Student: Which surface of the target does this binder cover? The target is the T9SS C-terminal target domain-containing protein from Chryseobacterium carnipullorum, possibly one domain of it, and the binder is a nanobody. I have both sequences, each numbered sequentially along its chain.
Target: MSDLHEFYYSVSDQKKYERKTSVYPDPVKEALTIQNAPSKEYKIFSMVGNLSLSGSLERDSIHVSGLTKRVYIIQIGDVIKKFIKD
Starting binder: DVQLQESGGGSVQAGGSLTLSCTASGLDFRFTNSGWYRQAPGKERELIATILIGGIINYKDSVQGRFIITRDNTGDNTKSTVTLQMNRLKPEDTAVYYCNTIDFLRVRQTWGQGTRVTVSS

Computed backbone of the complex, before any changes:
Amino acid sequence: MSDLHEFYYSVSDQKKYERKTSVYPDPVKEALTIQNAPSKEYKIFSMVGNLSLSGSLERDSIHVSGLTKRVYIIQIGDVIKKFIKD
Amino acid sequence: DVQLQESGGGSVQAGGSLTLSCTASGLDFRFTNSGWYRQAPGKERELIATILIGGIINYKDSVQGRFIITRDNTGDNTKSTVTLQMNRLKPEDTAVYYCNTIDFLRVRQTWGQGTRVTVSS
């Protein structure tokens, strides 16, 4: 059994995924791509702490065209990253 | 560095109450969101209560009216105790409960180790 999605998810590799998680492009206009996301669930906060967008990842992508132009923090499981919406 | 200490978990009969506590230091709480998440077996971790920068409080519908989140900061805002008073507990509240902080100045998230709550019928 080598299917990590259904039979085994390696919790021991979570720190490795966190170190490799990438969020791009930065700045972003339309769609934010999450490389090596440790979770499907995400939350995007403004820099003053308000929740601006949340949902589940579809094909490692988030549609952010509706966000106002500013700096945000995205939370994906144990990983957080800053990005700029342009 | 950020220090988090959680307490208050345990077993209780349905209808009972528990109080969870999370003491955090090493942050400036004027720029920090604090919250409680829970994870039931086989489910994703879910946000159930939060106190935002500025003191705005939000609850998940399933706990609204039964759970009360509070945050007491030291006068200089370098330490905080976040409390979750859980009343009228139901078996479906059984989960591991996690304290969480997001520091917006340093772009840093910290999780507690988790405290188990078991509610028996």

Tutor: It covers a patch of strands and loops. The target's strands supply Lys43, Phe45, Ile73, Gln75, Val79, Ile80 and Lys82, and its loops supply Ser46 to Asn50, Gly77 and Asp78. So there is a greasy centre around Phe45, Met47, Val48, Ile73 and Ile80, with polar and charged groups at the edges.

Most of the binder's grip comes from CDR3. Its Phe104 lies against the target's Phe45, Met47, Gly49 and Ile73, while Val107 covers Ile73, Ile80 and Lys82. In CDR1, Asn33 hydrogen-bonds to the backbone of the target's Gly49, and in CDR2, Ile53 rests on Val48. From the binder's framework, Arg45 forms a salt bridge with the target's Asp78. Keep in mind that these structures and the binding effects are all computed, plausible perhaps, but not measured.

Student: The first design combines T32I + L52Y + Q109M, in CDR1, CDR2 and CDR3. How would you classify it?

Tutor: Affinity-enhancing, by prediction. Binder residue 32 has no steady contact with the target before or after, and residue 52 only brushes it. The clearest change is at 109. Gln109 hydrogen-bonds to the target's Gln75 and to the backbone of Gly77; Met109 gives those up and lies against Gln75, Asp78, Val79 and Ile80. A nonpolar side chain plausibly suits Val79 and Ile80, but the three mutations come together, so none can claim the credit. All three enter the template.

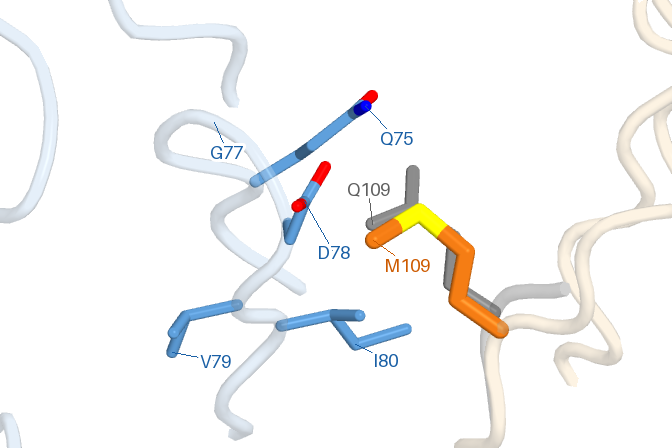
Close-up of Q109M, with the old side chain in gray, the new one in orange and the target's Gln75, Gly77, Asp78, Val79 and Ile80 in blue. In every panel, a dashed line is a polar contact in that particular model; the text follows the consensus of the predictions, so the two can differ.

Student: Next is F104G, in the middle of CDR3. Is it a stronger binder than the template, or a weaker one?

Tutor: A weaker one, the prediction says. Phe104 covers the target's Phe45, Met47, Gly49 and Ile73, whereas Gly104 has only a glancing touch on Met47 and Ile73. The likely reason is simple: glycine has no side chain to cover that greasy patch. The whole pose shifts too. The binder's Tyr37 picks up contacts with the target's Gly77 and Asp78, but Ile53 loses Val48 and Met109 loses Val79. The template is unchanged.

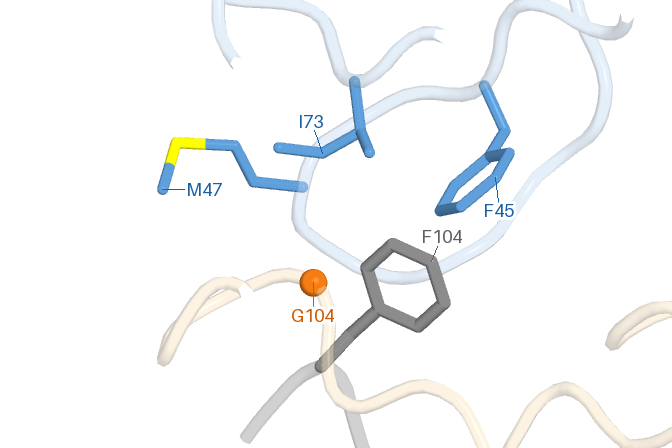
Close-up of F104G, with the old binder laid onto the new pose and the target's Phe45, Met47 and Ile73 drawn.

Student: What about F104I, at the same position? Does it leave the binder binding any differently from the template?

Tutor: Yes, much more weakly, as modelled. Ile104 still reaches the target's Met47, Gly49 and Ile73, but it loses Phe45. Isoleucine is greasy but not aromatic, and it is smaller than phenylalanine, so it probably can't replace the ring against Phe45. The contacts don't tell us why the predicted drop is larger than with glycine. Phe104 stays in the template.

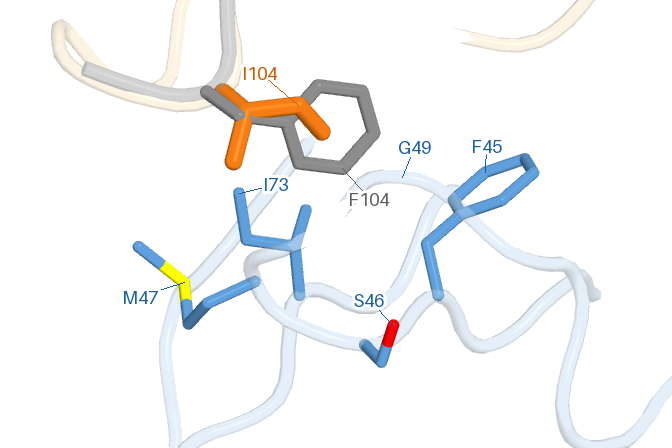
Close-up of F104I, with the target's Phe45, Ser46, Met47, Gly49 and Ile73 drawn.

Student: Now Y52S + I53Q + F104L, two mutations in CDR2 and one in CDR3. Does the set improve, impair or maintain binding?

Tutor: It likely impairs binding, and by a large margin in the prediction. Ser52 actually gains contact, resting on the target's Gly49 and hydrogen-bonding to Asn50. Gln53 keeps Val48 but not Gly49. Leu104 sits on Val48 and Gly49, having left Phe45, Met47 and Ile73. The pose also moves, and the binder's Glu44 ends up near the target's Glu41, two like charges. Losing the aromatic ring may matter here, but the set can't be separated into its parts. None of the three is kept.

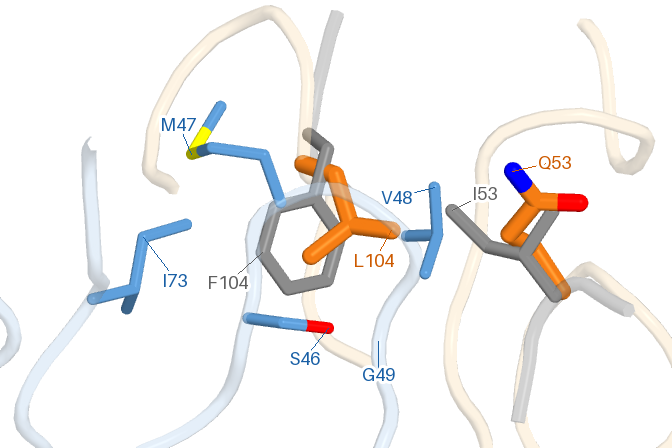
Close-up of F104L and I53Q, with the old binder laid onto the new pose and the target's Ser46, Met47, Val48, Gly49 and Ile73 drawn.

Student: V107I is a small change within CDR3. How do you classify that one?

Tutor: Neutral, according to the prediction. Val107 lies against the target's Ile73, Ile80 and Lys82. Ile107 keeps Ile73, gains Met47 and gives up the other two. Both side chains are branched and greasy, so one can plausibly stand in for the other. With no predicted gain, the template keeps Val107.

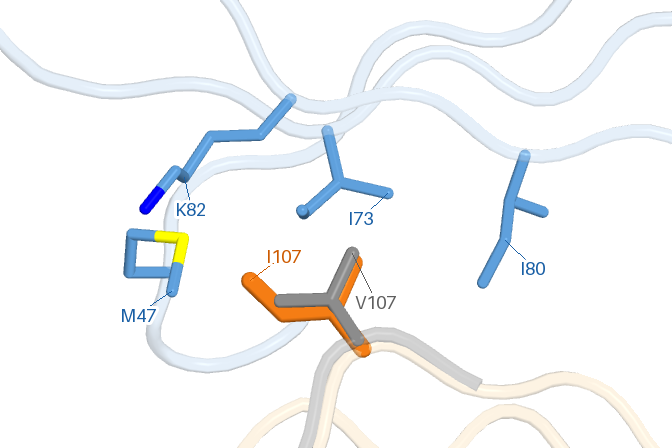
Close-up of V107I, with the target's Met47, Ile73, Ile80 and Lys82 drawn.

Student: The next design joins I53A + F104H + V107I. Stronger than the template, or weaker?

Tutor: Weaker, and by a lot, on the computed ranking. The model can't place this binder reliably, so there are no new contacts to read. What we know is what the template has at stake: Ile53 on the target's Val48 and Gly49, Phe104 on the greasy centre, and Val107 on Ile73, Ile80 and Lys82. Alanine is much smaller than isoleucine, and histidine is more polar than phenylalanine. Either could hurt, but the design doesn't say which does. The template carries on as before.

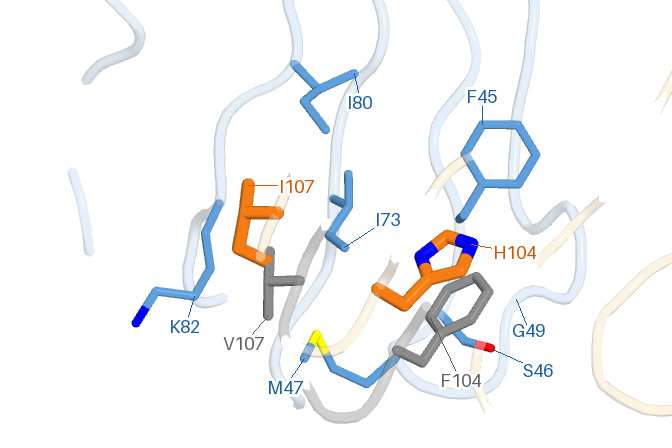
Close-up of F104H and V107I, with the target's Phe45, Ser46, Met47, Gly49, Ile73, Ile80 and Lys82 drawn.

Student: Back to CDR2 for Y52T, on its own this time. Would the binder bind any differently?

Tutor: Yes, more strongly, if the prediction holds. The contacts are slight on both sides of the change: Tyr52 grazes the target's Phe45, Gly49 and Leu51, and Thr52 grazes Gly49 and Asn50. Perhaps a smaller side chain sits more easily at this edge, though such faint contacts can't prove it. Thr52 replaces Tyr52 in the template, alongside Ile32 and Met109.

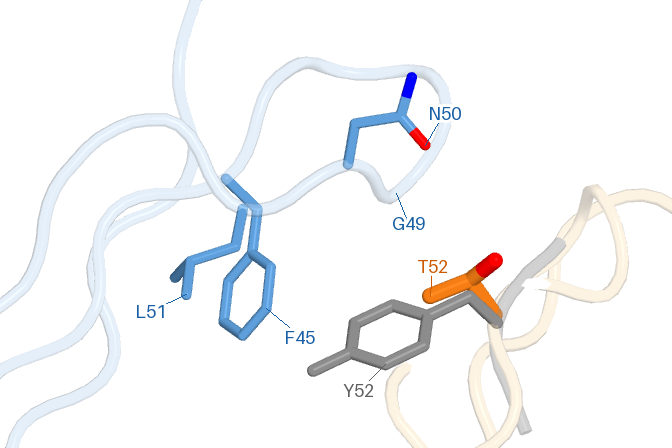
Close-up of Y52T, with the target's Phe45, Gly49, Asn50 and Leu51 drawn.

Student: Right beside it is I53V. Does that improve, impair or maintain binding?

Tutor: It likely impairs it. Ile53 rests on the target's Val48, and so does Val53, so the list of contacts is the same. Valine is slightly smaller, and it may simply cover Val48 less well. Ile53 remains in the template.

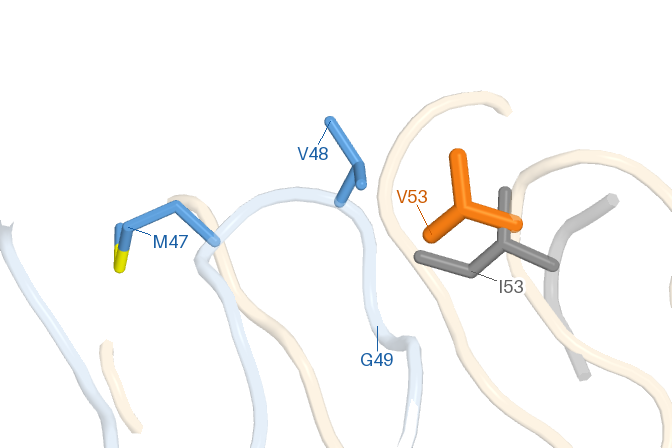
Close-up of I53V, with the target's Met47, Val48 and Gly49 drawn.

Student: F104I comes round again, now with Thr52 in the background. What is its class?

Tutor: Affinity-reducing, with a large predicted loss. This time the model doesn't settle on a dependable position for the binder, so Ile104 has no contacts we can trust. Phe104 still covers the target's Phe45, Met47, Gly49 and Ile73 in the template. The result matches the earlier F104I design, and the same inference fits: a greasy side chain without the ring isn't enough. Phe104 stays.

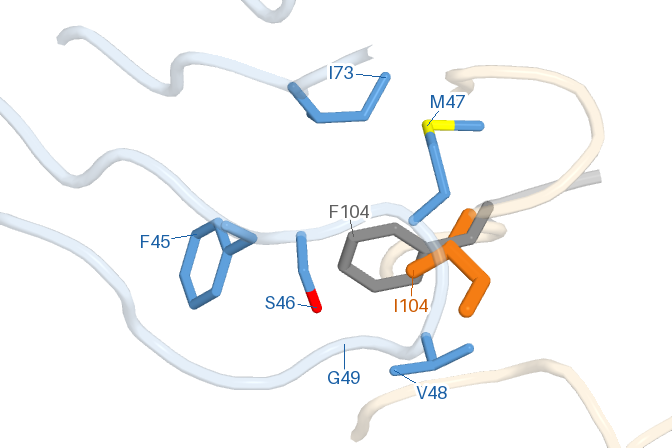
Close-up of F104I, with the variant laid onto the earlier design's pose and the target's Phe45, Ser46, Met47, Val48, Gly49 and Ile73 drawn.

Student: N33Y puts a large aromatic residue in CDR1. Is that a stronger binder or a weaker one?

Tutor: A far weaker one, in the model's estimate. The side chain of Asn33 hydrogen-bonds to the backbone of the target's Gly49 and also rests on that glycine. Tyr33 loses both contacts and lies on Phe45 instead. Elsewhere, the binder's Ile53 comes off Val48 and Val107 comes off Lys82. Tyrosine is much bulkier than asparagine, which may be what disturbs its neighbours. Asn33 is retained.

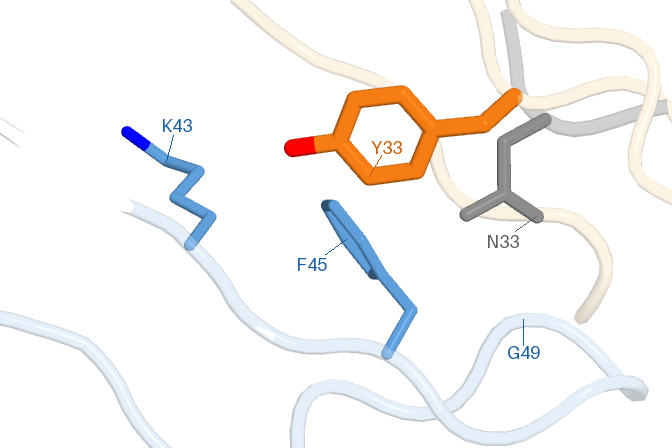
Close-up of N33Y, with the target's Lys43, Phe45 and Gly49 drawn.

Student: Now F104L by itself. Any different from the template?

Tutor: Yes, much more weakly bound, by prediction. Again there is no reliable placement, so we can't say what Leu104 touches. Leucine is greasy, but like isoleucine it has no aromatic ring, and that is the likeliest shortfall beside the target's Phe45. The template doesn't change.

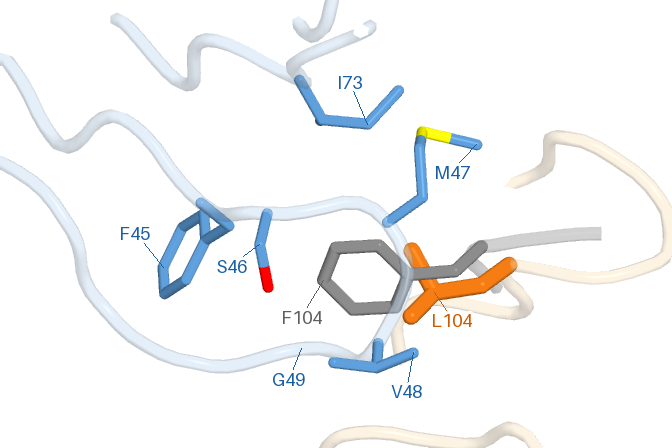
Close-up of F104L, with the variant laid onto the earlier design's pose and the target's Phe45, Ser46, Met47, Val48, Gly49 and Ile73 drawn.

Student: I53W goes the other way in size, in CDR2. Improves, impairs or maintains?

Tutor: It likely impairs binding, and severely. That isn't obvious from the contacts. Trp53 stays on the target's Val48 and adds side-chain hydrogen bonds to the backbone of Met47 and Val48, while the binder's Thr52 now rests on Gly49. The model shows more contact yet predicts weaker binding. Tryptophan's bulk may carry a cost that a contact list doesn't show, but that is a guess. Ile53 holds its place.

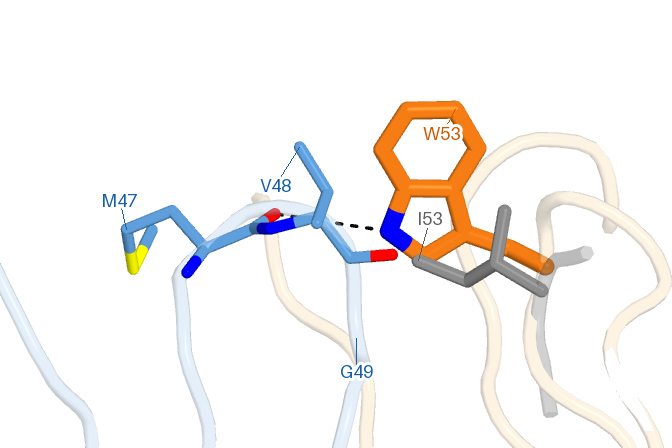
Close-up of I53W, with the target's Met47, Val48 and Gly49 drawn.

Student: F29V is in CDR1. How would you classify it?

Tutor: Affinity-enhancing, as predicted. Neither Phe29 nor Val29 has a steady contact with the target, so the interface doesn't explain the gain. An indirect effect within the binder is possible, but nothing here shows one. Val29 joins Ile32, Thr52 and Met109 in the template.

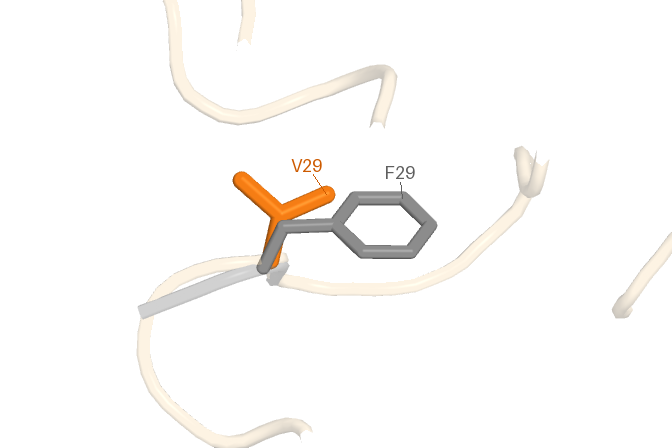
Close-up of F29V, with no target residue close enough to be drawn.

Student: F104S puts a small polar residue in the centre of CDR3. Stronger or weaker?

Tutor: Much weaker, the prediction suggests. Ser104 rests on the target's Met47 and its side chain hydrogen-bonds to that residue's backbone, but Phe45, Gly49 and Ile73 are left uncovered. One new hydrogen bond probably can't make up for a lost greasy surface. Phe104 stays.

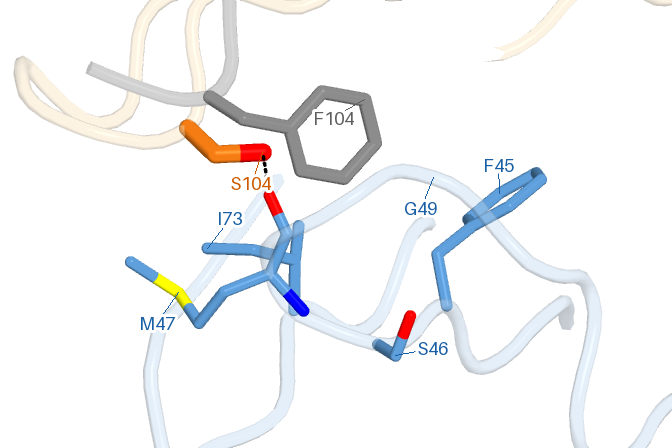
Close-up of F104S, with the target's Phe45, Ser46, Met47, Gly49 and Ile73 drawn.

Student: The next set is S34G + T52F + M109Q, one mutation in each CDR. Would it bind differently?

Tutor: Yes, far more weakly, on the model's reckoning. Position 34 has no steady target contact either way. Phe52 rests on the target's Gly49 and Asn50, which Thr52 hardly meets. Gln109 recovers hydrogen bonds to Gln75 and to the backbone of Gly77, adds one to the backbone of Asp78, and no longer lies against Val79. Contacts are gained overall, so they don't explain the loss, and the three mutations can't be told apart. The template keeps Ser34, Thr52 and Met109.

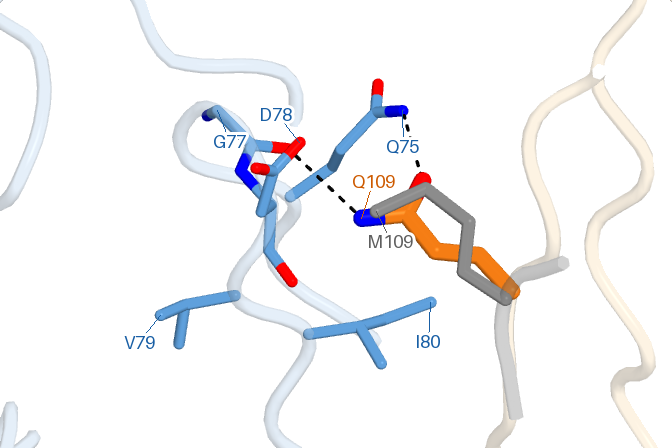
Close-up of M109Q, with the target's Gln75, Gly77, Asp78, Val79 and Ile80 drawn.

Student: I32P + I56T + N58S changes CDR1 once and CDR2 twice. What is your estimate?

Tutor: It likely impairs binding, by a wide margin. These residues do little at the interface: only Ile56 touches the target, lightly, at Asn50, and Thr56 loses even that. But the binder's Ile53 also comes away from Val48. Proline is rigid and could disturb the CDR1 loop, though nothing isolates its part. All three mutations are dropped.

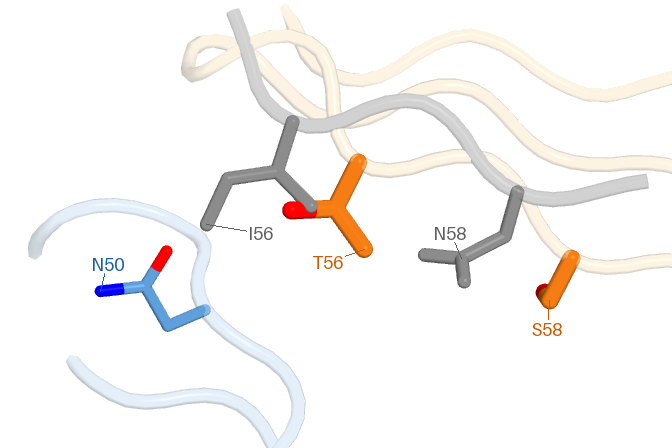
Close-up of I56T and N58S, with the target's Asn50 drawn.

Student: Now N33Y + F104R + R108H. Enhancing, reducing or neutral?

Tutor: Affinity-reducing, with a large predicted drop. The model offers no pose worth trusting, so the new contacts are unknown. The template's Asn33 bonds to the backbone of the target's Gly49, Phe104 covers the greasy centre, and Arg108 only skims Ile80. A charged arginine at 104 would be a poor match for Phe45 and Ile73, and N33Y alone is already predicted to be harmful, but their shares can't be separated. The template stands.

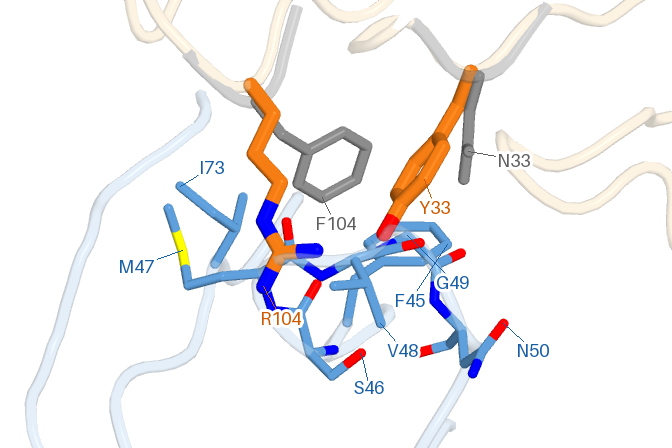
Close-up of F104R and N33Y, with the variant laid onto the earlier design's pose and the target's Phe45, Ser46, Met47, Val48, Gly49, Asn50 and Ile73 drawn.

Student: What about I53R + I102L + R108K? Stronger or weaker than the template?

Tutor: Weaker, as computed. Arg53 remains on the target's Val48, adds Gly49, and its side chain hydrogen-bonds to the backbone of Met47. Leu102 keeps Phe45 and gains Ile80, while Lys108 loses a faint touch on Ile80. The added contacts don't account for the result. A charged side chain against greasy Val48 may be unfavourable, but the set leaves that open. Nothing is carried forward.

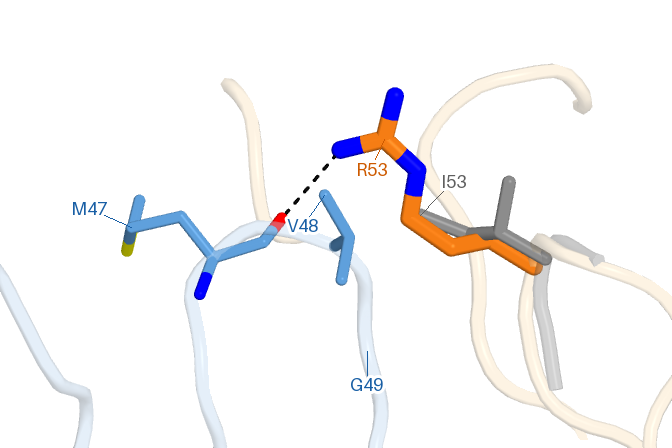
Close-up of I53R, with the old binder laid onto the new pose and the target's Met47, Val48 and Gly49 drawn.

Student: And V107I once more, now with Val29 in the template. Any difference?

Tutor: Essentially none, in the prediction. Ile107 stays on the target's Ile73 and Ile80 and gives up Lys82. As before, two similar greasy side chains appear interchangeable here. Val107 stays.

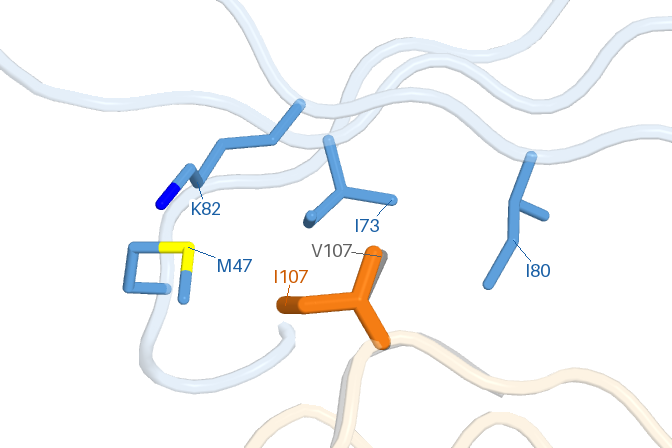
Close-up of V107I, with the target's Met47, Ile73, Ile80 and Lys82 drawn.

Student: So which design ends up best?

Tutor: The template with F29V + T32I + L52T + Q109M relative to the start. It is predicted to bind far better than the starting binder, and its modelled interface is a confident one.
Final binder: DVQLQESGGGSVQAGGSLTLSCTASGLDVRFINSGWYRQAPGKERELIATITIGGIINYKDSVQGRFIITRDNTGDNTKSTVTLQMNRLKPEDTAVYYCNTIDFLRVRMTWGQGTRVTVSS

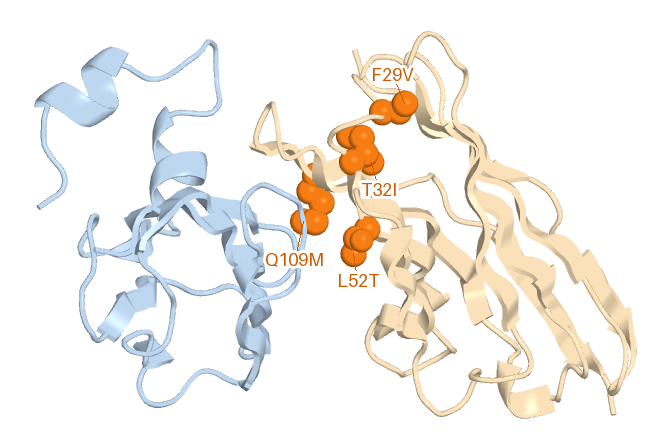
The whole final complex, with the target in pale blue, the binder in pale orange and the side chains that differ from the start shown as orange spheres.

Student: What does this target want from a binder, then?

Tutor: Above all, the predictions favor a phenylalanine at binder position 104, against the target's Phe45, Met47, Gly49 and Ile73. Glycine, serine, isoleucine and leucine each look worse there on their own, and the designs with histidine or arginine fall too, though in company. Avoid losing that aromatic ring.

At 33, they favor a compact polar residue: asparagine, bonded to the backbone of the target's Gly49. Avoid tyrosine. At 53, isoleucine suits Val48 best among those tried. Valine and tryptophan each do worse alone, and alanine, glutamine and arginine appear only in weaker combinations. Position 107 wants a branched greasy side chain, and valine and isoleucine serve equally well.

Other lessons are softer. At 109, methionine arrives in a better set and glutamine returns in a worse one, which hints at a nonpolar side chain near Val79 and Ile80 without proving it. At 52, threonine beats tyrosine directly, while serine and phenylalanine are seen only in weaker sets. Valine at 29 helps for reasons the contacts don't show.

Finally, don't judge a mutation by its contacts alone. I53W gains hydrogen bonds and is still predicted to bind far more weakly. On this target, the predictions favor keeping the greasy centre well covered over collecting extra polar contacts.